The target is ferrous iron transport protein A from Sedimentisphaera, and the sequence used here may cover only one domain of it.

Target sequence: MKLTEVPAGKICTIKSISAEDRYLKRFVEMGLRAGACVKVLRFAPLGDPIEVKLGNAFISIRCENAGNIEVDLADISN

The binding site combines an N-terminal stretch, its neighbors and a largely nonpolar loop with flanking residues. The binder is an antibody Fv, made of heavy and light variable domains.

Starting design: VH: EVQLVESGGGLVQPGGSLRLSCAASGFTFSEASMVWVRQAPGKGLEWVAFISYDGSEKYYADTMKGRFTISRDNSKNTLYLQMNSLRAEDTAVYYCTRINSETSTFGVWGQGTLVTVSS VL: DIQMTQSPSSLSASVGDRVTITCSASSSIYTVYWYQQKPGKSPKPWIYRVSFLESGVPSRFSGSGSGTDFTLTISSLQPEDFATYYCQHSTYDSVTFGQGTKVEIK

Predicted structure:
């Protein structure tokens, strides 16, 4: 699923990121890459942008960019 | 109990003005972003306007820009819609609704108030 | 601007039928919300972020889709499901609804 489809409070694992998205490249140094764990924290009122936690960093990502991030939703029931 | 109650609807002539109110209760109004949505009789839902919790951001559907003004008074727990230059196609039930901050859905709706624009 | 077109505009179905409603966007969108509205009542949120059910929504409902095409499916229609369903998309500064799909008793 796309990162834009993940509900608030959920943890997901990045499967892939579109190589064509130049905006997302600036977050690679923070660990925004395949295999990373990301927690969706909250949304702006209309659902765009999305605020996520990546390690110790808090990042706001516009949906047009977050839609280029494929994720697997972590099972919250474990 | 969380409630939204719209008022101020009625019959108005084309070119006229009307102000709608939405009284909020049962939640902290000053923390909630709000929306107006309308529905013409027998028709679908149409977004009208958005206002952020503190009133610092306002957005309008293109067909309402310049004619409608959304506002809020957080001390009175009230949302407003000022409608000017009314047209027949503005005839609808007008709903106020609260955005759910966790899901971004329009989570709480009032019962609506009918605005009829007719000669 | 993104336009949302629902299909069909109306349908008639019997209790127990499988029902599928589609929502098609004029260009790719990233998420979709669904609302249920019964006659004379205000809309209710039903499905959020494509596939997640609102609290109290029966598990016979599901949502799916990506890109331009999104669906709401009812696996076995019940008497209380006869309503009009709306899809909705938002950007950071705008909101668009589909025109609605009315589900009626056959």
């Amino acid at each position: 699923m796309k990162l834009t489809e993940v509900p608030a409070g959920k943890i997901c694992t990045i499967k892939s990121i579109s190589a064509e998205d130049r905006y997302l490249k600036r977050f690679v140094e923070m660990g925004l890459r395949a295999g990373a764990c990301v927690k969706v924290l909250r949304f702006a009122p209309l659902g765009d942008p999305i605020e996520v936690k990546l390690g110790n960093a808090f990042i706001s990502i516009r949906c047009e960019n977050a839609g280029n991030i494929e994720v697997d939703l972590a099972d919250i029931s474990n | 109990e969380v409630q939204l109650v719209e008022s101020g609807g009625g019959l108005v002539q084309p070119g006229g003005s009307l102000r709608l109110s939405c009284a909020a209760s049962g939640f902290t109004f000053s923390e909630a972003s709000m929306v107006w949505v309308r529905q013409a009789p027998g028709k679908g839902l149409e977004w009208v306007a958005f206002i952020s919790y503190d009133g610092s951001e306002k957005y309008y559907a293109d067909t309402m820009k310049g004619r409608f003004t959304i506002s809020r008074d957080n001390s009175k727990n009230t949302l407003y819609l000022q409608m000017n230059s009314l047209r027949a196609e503005d005839t609808a039930v007008y709903y106020c609704t609260r955005i759910n901050s966790e899901t971004s859905t329009f989570g709480v709706w009032g019962q609506g108030t009918l605005v009829t624009v007719s000669s | 601007d993104i336009q949302m077109t629902q299909s069909p505009s109306s349908l008639s179905a019997s209790v127990g039928d499988r029902v599928t409603i589609t929502c098609s966007a004029s260009s790719s969108i990233y998420t979709v919300y669904w609302y249920q509205q019964k006659p004379g009542k205000s809309p209710k949120p039903w499905i959020y972020r494509v596939s997640f059910l609102e609290s109290g929504v029966p598990s016979r409902f599901s949502g799916s889709g990506s890109g331009t095409d999104f669906t709401l499916t009812i696996s076995s229609l019940q008497p209380e499901d006869f309503a009009t369903y709306y899809c909705q998309h938002s950007t950071y500064d705008s909101v668009t609804f589909g025109q609605g799909t009315k589900v009626e008793i056959k």

Binder residues carry the prefix H: or L: and are numbered sequentially along each chain, while target residues have no prefix. At the start, both chains meet the loop at P45 and L46, and the light chain also reaches T4, E5, P7 and the region from R62 to G67. All structures and binding effects here are computed estimates, untested by experiment. The starting design serves as the first lead.

## Round 1

Q: L:Y92, in CDR-L3, packs against D48 and R62. Is L:Y92S worth making?

A: Not for binding, as no change is expected. Serine keeps the D48 contact but no longer reaches R62, which suggests that the ring's contact with R62 contributes little. The lead keeps tyrosine.

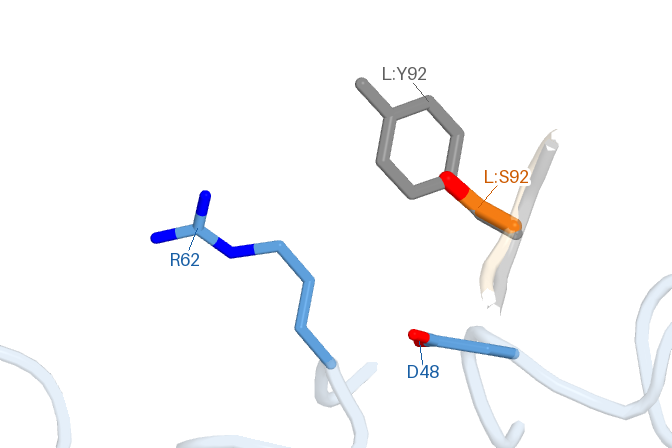
L:Y92S near D48 and R62, with the old side chain in gray, the new one in orange and target residues in blue. Here and below, any dashes link polar atoms that lie close in one sampled model; the description keeps to bonds found in a majority of the models.

## Round 2

Q: H:I99, in CDR-H3, rests on P45. Is H:I99W a gain, a loss or a wash?

A: A large predicted loss. The variant has no reliable modeled pose, so its contacts cannot be described. A plausible reason is that the bulky, rigid indole cannot fit where isoleucine meets the proline. Isoleucine stays.

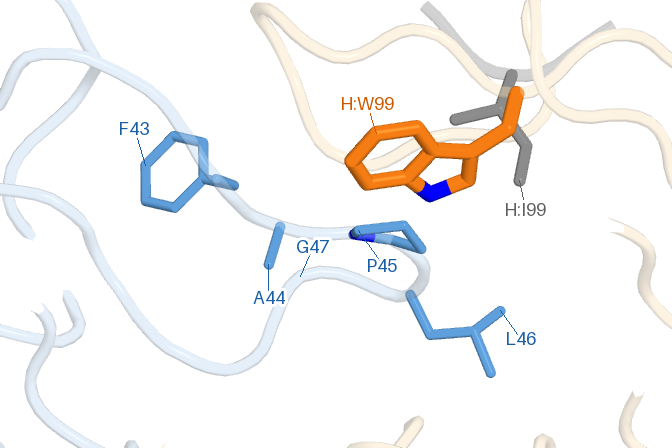
H:I99W beside the target's F43, A44, P45, L46 and G47.

## Round 3

Q: H:S104, in CDR-H3, only grazes the stretch from F43 to G47. Would H:S104T make the binder hold the target any differently from the current lead?

A: Yes, it is predicted to bind more strongly. Threonine packs against F43 and G47. It keeps a hydroxyl and adds a methyl group, which probably fills a little space against this nonpolar surface. This variant becomes the current lead.

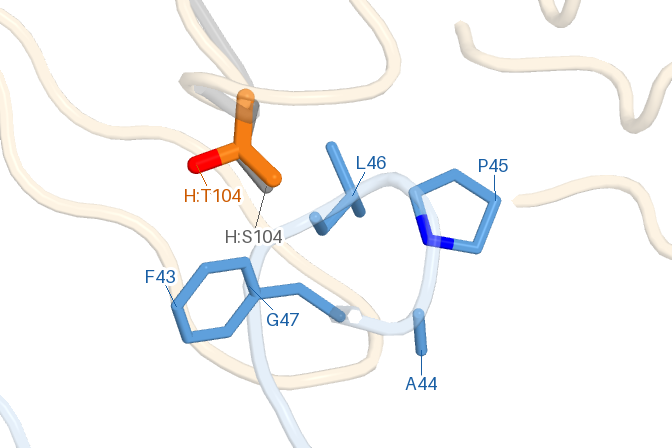
H:S104T with the target stretch from F43 to G47.

## Round 4

Q: L:S94, in CDR-L3, has only a marginal contact with L46. Does L:S94A make the binder less sticky toward the target?

A: No, it is modeled as about equally sticky. Alanine is just as peripheral to L46, so the serine hydroxyl seems to offer the interface little. The mutation is not kept.

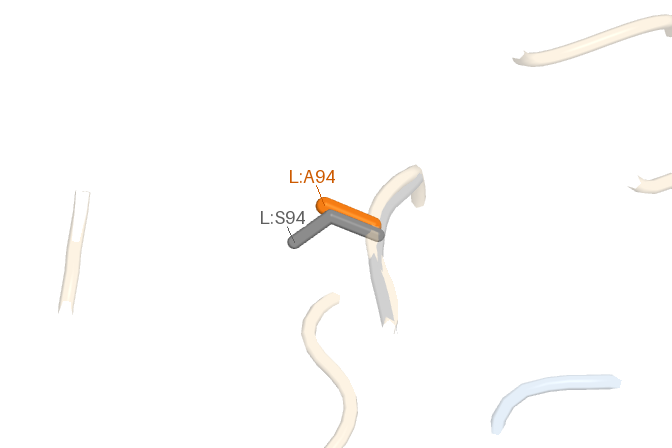
L:S94A, with no target residue near enough to be drawn.

## Round 5

Q: L:F52, in CDR-L2, lies against P7 and L73 in the current lead. Is L:F52W worth it?

A: Probably, yes, since a gain in binding is predicted. Tryptophan retains both contacts, reaches K10 and forms a hydrogen bond to the backbone of E5. The indole offers an NH donor that phenylalanine lacks, along with a nonpolar face. That combination may suit this spot, though the contacts do not single out a cause. L:W52 joins H:T104 in the lead.

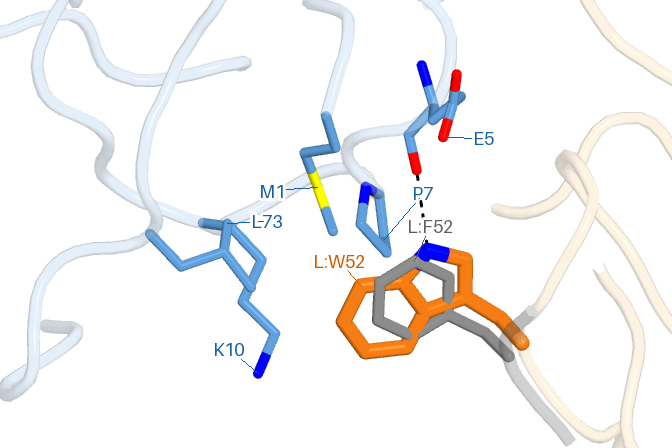
L:F52W among the target's M1, E5, P7, K10 and L73.

## Round 6

Q: L:D93, in CDR-L3, just brushes L46. A quick check on L:D93A: gain, loss or wash?

A: A predicted wash. Alanine also makes only faint contact with L46, and the negative charge apparently matters little at this edge of the interface. Aspartate remains.

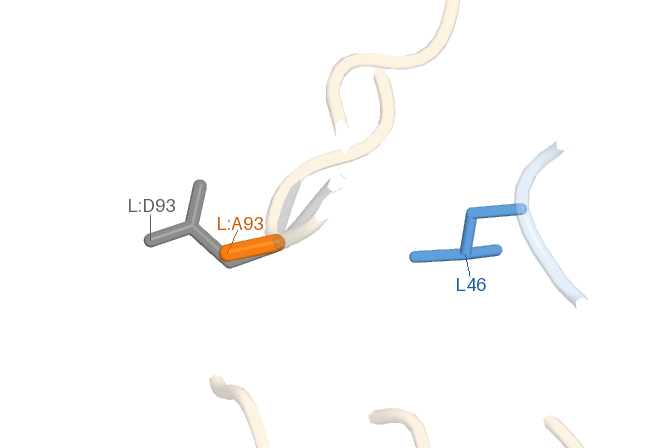
L:D93A next to the target's L46.

## Round 7

Q: L:Y33, in CDR-L1, is barely within reach of G47. Would L:Y33M change how the current lead binds?

A: No, the computed binding is essentially the same. Methionine finds no stable contact with the target. Elsewhere, H:T104 gains packing on P45, while L:R49 loses its hydrogen bond to the T4 backbone. These shifts may offset each other, or both may be minor. The lead is unchanged.

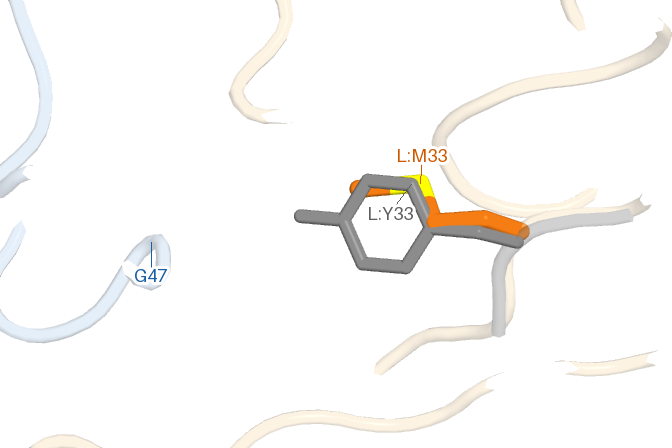
L:Y33M near the target's G47.

## Round 8

Q: L:W52 hydrogen-bonds to the E5 backbone and packs against P7, K10 and L73. With L:W52N, does the binder become less sticky?

A: No, it is predicted to be about as sticky. Asparagine keeps the E5 bond and the P7 contact but gives up K10 and L73. The framework residue L:Y48 loses P7, and L:R49 gains a hydrogen bond to the G47 backbone. A large ring therefore seems dispensable when a compact amide donates the bond, although the new L:R49 bond may be compensating. Tryptophan is retained.

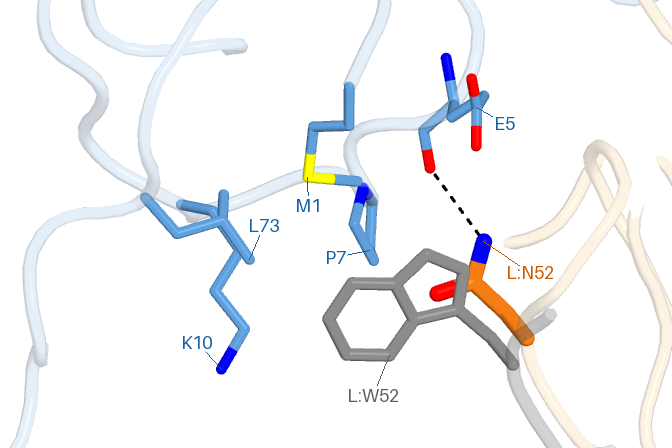
L:W52N with the target's M1, E5, P7, K10 and L73.

## Round 9

Q: H:T103, in CDR-H3, has no consistent contact with the target. Is H:T103Q worthwhile?

A: Not for binding, where no difference is expected. The longer glutamine also finds no lasting partner, which probably explains the result. L:W52 loses its K10 contact at no evident cost. Threonine stays.

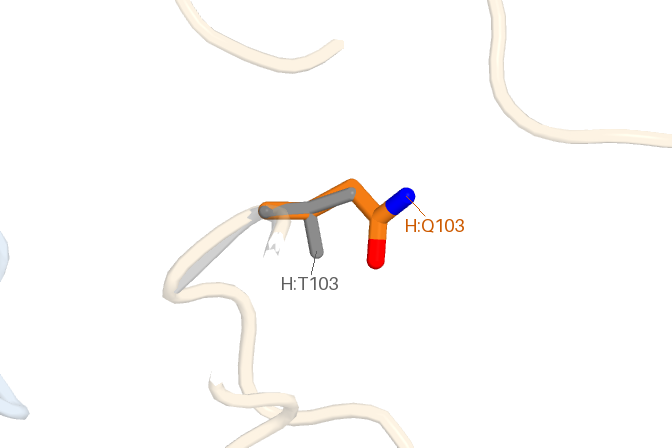
H:T103Q, with no target residue close enough to appear.

## Round 10

Q: L:Y30, in CDR-L1, makes a backbone hydrogen bond to T4 and packs against T4, C63 and E64. Does L:Y30F bring a gain, a loss or a wash?

A: A wash, by prediction. Phenylalanine keeps the backbone bond and packs against T4, E64 and G67. L:R49 gains a bond to the G47 backbone, and L:W52 lets go of K10. The ring and backbone appear to do the work, with little need for the hydroxyl. The lead keeps tyrosine.

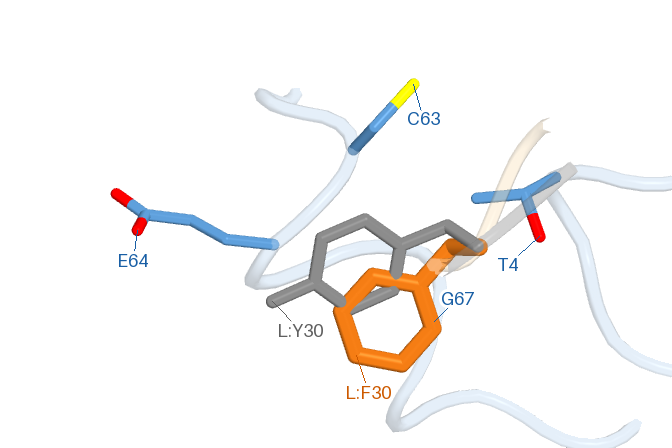
L:Y30F beside the target's T4, C63, E64 and G67.

## Round 11

Q: L:W52 still bonds to the E5 backbone and touches P7, K10 and L73. Would L:W52Y bind any differently from the current lead?

A: Yes, it is predicted to bind more weakly. Tyrosine keeps the E5 bond and the P7 contact but loses K10 and L73. Asparagine did the same without penalty, so the explanation probably lies with the neighbors. Although H:T104 gains P45, L:Y30 loses its backbone bond to T4, L:R49 stops packing on E5 and L:Y48 leaves P7. Tyrosine's distant hydroxyl may reach E5 only by shifting the light chain. The mutation is dropped.

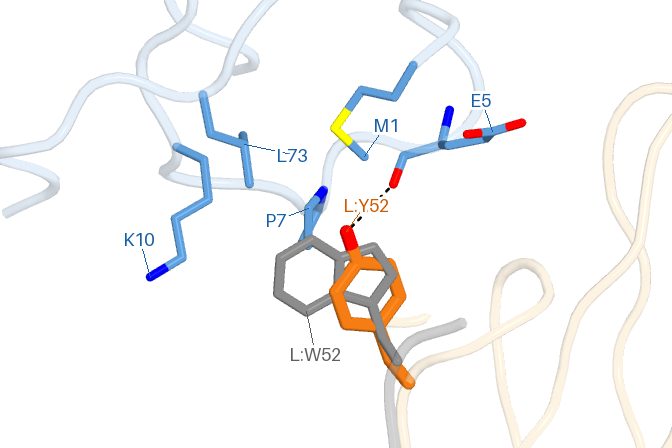
L:W52Y among the target's M1, E5, P7, K10 and L73.

## Round 12

Q: L:Y92 sits against D48 and R62. Does L:Y92W leave the binder less sticky?

A: No, the modeled stickiness is about equal. Tryptophan touches the same residues. With serine also neutral here, the position appears tolerant of side-chain size. Tyrosine is carried forward.

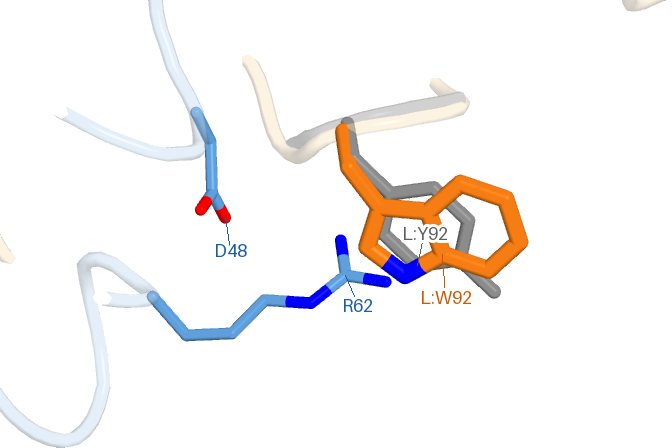
L:Y92W with the target's D48 and R62.

## Round 13

Q: L:T31, in CDR-L1, makes only glancing contact with T4. Is L:T31V worth making?

A: Probably, yes: binding is predicted to improve. Valine packs against C63. H:T104 also gains P45, L:Y30 gains G67 and L:R49 bonds to the G47 backbone, while L:Y48 loses P7 and L:W52 loses K10. Replacing a hydroxyl with a methyl preserves the branched shape and likely suits the fairly nonpolar cysteine better. L:V31 enters the current lead.

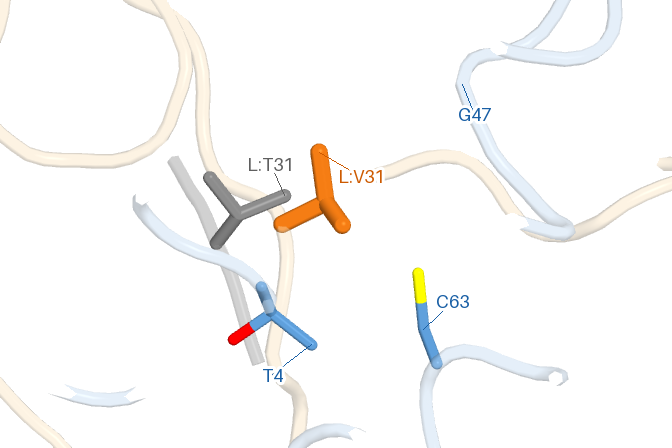
L:T31V near the target's T4, G47 and C63.

## Round 14

Q: L:T91, in CDR-L3, skims L46 and D48. How does L:T91S come out: gain, loss or wash?

A: It is computed to be a wash. Serine skims the same residues, so the missing methyl probably did little packing. L:Y30 loses its backbone bond to T4, suggesting that this loss alone need not weaken predicted binding. Threonine is kept.

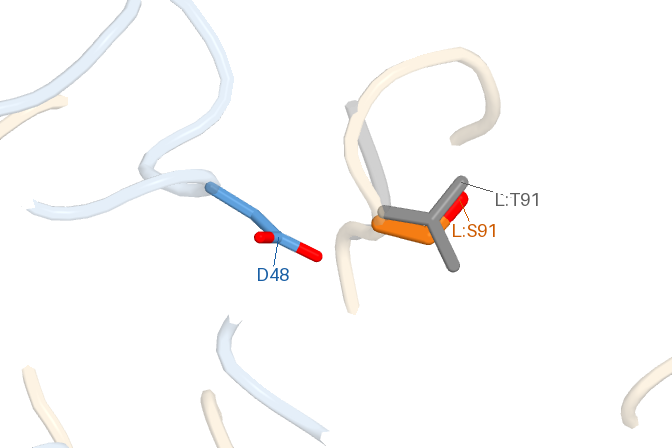
L:T91S beside the target's D48.

## Round 15

Q: H:F50, in CDR-H2, packs against P45 and L46. Would H:F50Y bind the target any differently?

A: No, essentially no difference is predicted. Tyrosine makes the same contacts, and its hydroxyl gains no hydrogen bond to the target. The ring probably supplies what these nonpolar residues need. Phenylalanine remains.

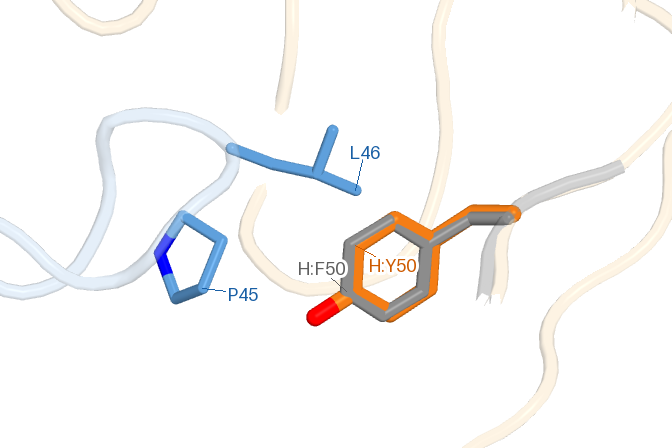
H:F50Y against the target's P45 and L46.

## The resulting design

The best design combines H:S104T/L:F52W/L:T31V. It is predicted to bind far better than the starting design, and its interface is modeled with confidence.

Final design: VH: EVQLVESGGGLVQPGGSLRLSCAASGFTFSEASMVWVRQAPGKGLEWVAFISYDGSEKYYADTMKGRFTISRDNSKNTLYLQMNSLRAEDTAVYYCTRINSETTTFGVWGQGTLVTVSS VL: DIQMTQSPSSLSASVGDRVTITCSASSSIYVVYWYQQKPGKSPKPWIYRVSWLESGVPSRFSGSGSGTDFTLTISSLQPEDFATYYCQHSTYDSVTFGQGTKVEIK

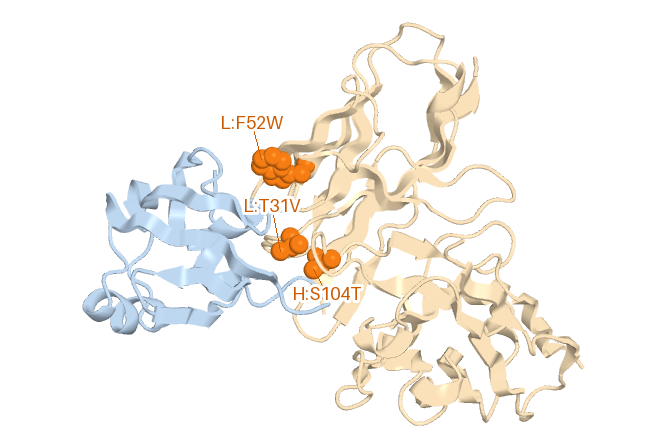
The final complex, with the target in pale blue, the binder in pale orange and the side chains that differ from the start as orange spheres.

## What this target wants

The predictions favor close, mostly nonpolar packing around F43 to G47. H:I99 and an aromatic ring at H:50 meet P45, while H:T104 covers F43, P45 and G47 with a small branched side chain. H:S33, L:S90 and L:V95 complete this patch but were never varied.

On the other side of the site, the models favor a ring at L:30, valine at L:31 against C63, and tryptophan at L:52 to bond with the E5 backbone and cover P7 and L73. Asparagine does about as well at L:52. L:R49 bridges the T4 and G47 backbones and L:V50 packs on E5, though neither was varied.

The predictions argue against tryptophan at H:99 above all, and against tyrosine at L:52. The substitutions tried at L:33, L:91 to L:94 and H:103 offer no expected gain. Modeled binding improves where a modest change turns a glancing contact into packing, or adds a backbone hydrogen bond without unsettling its neighbors.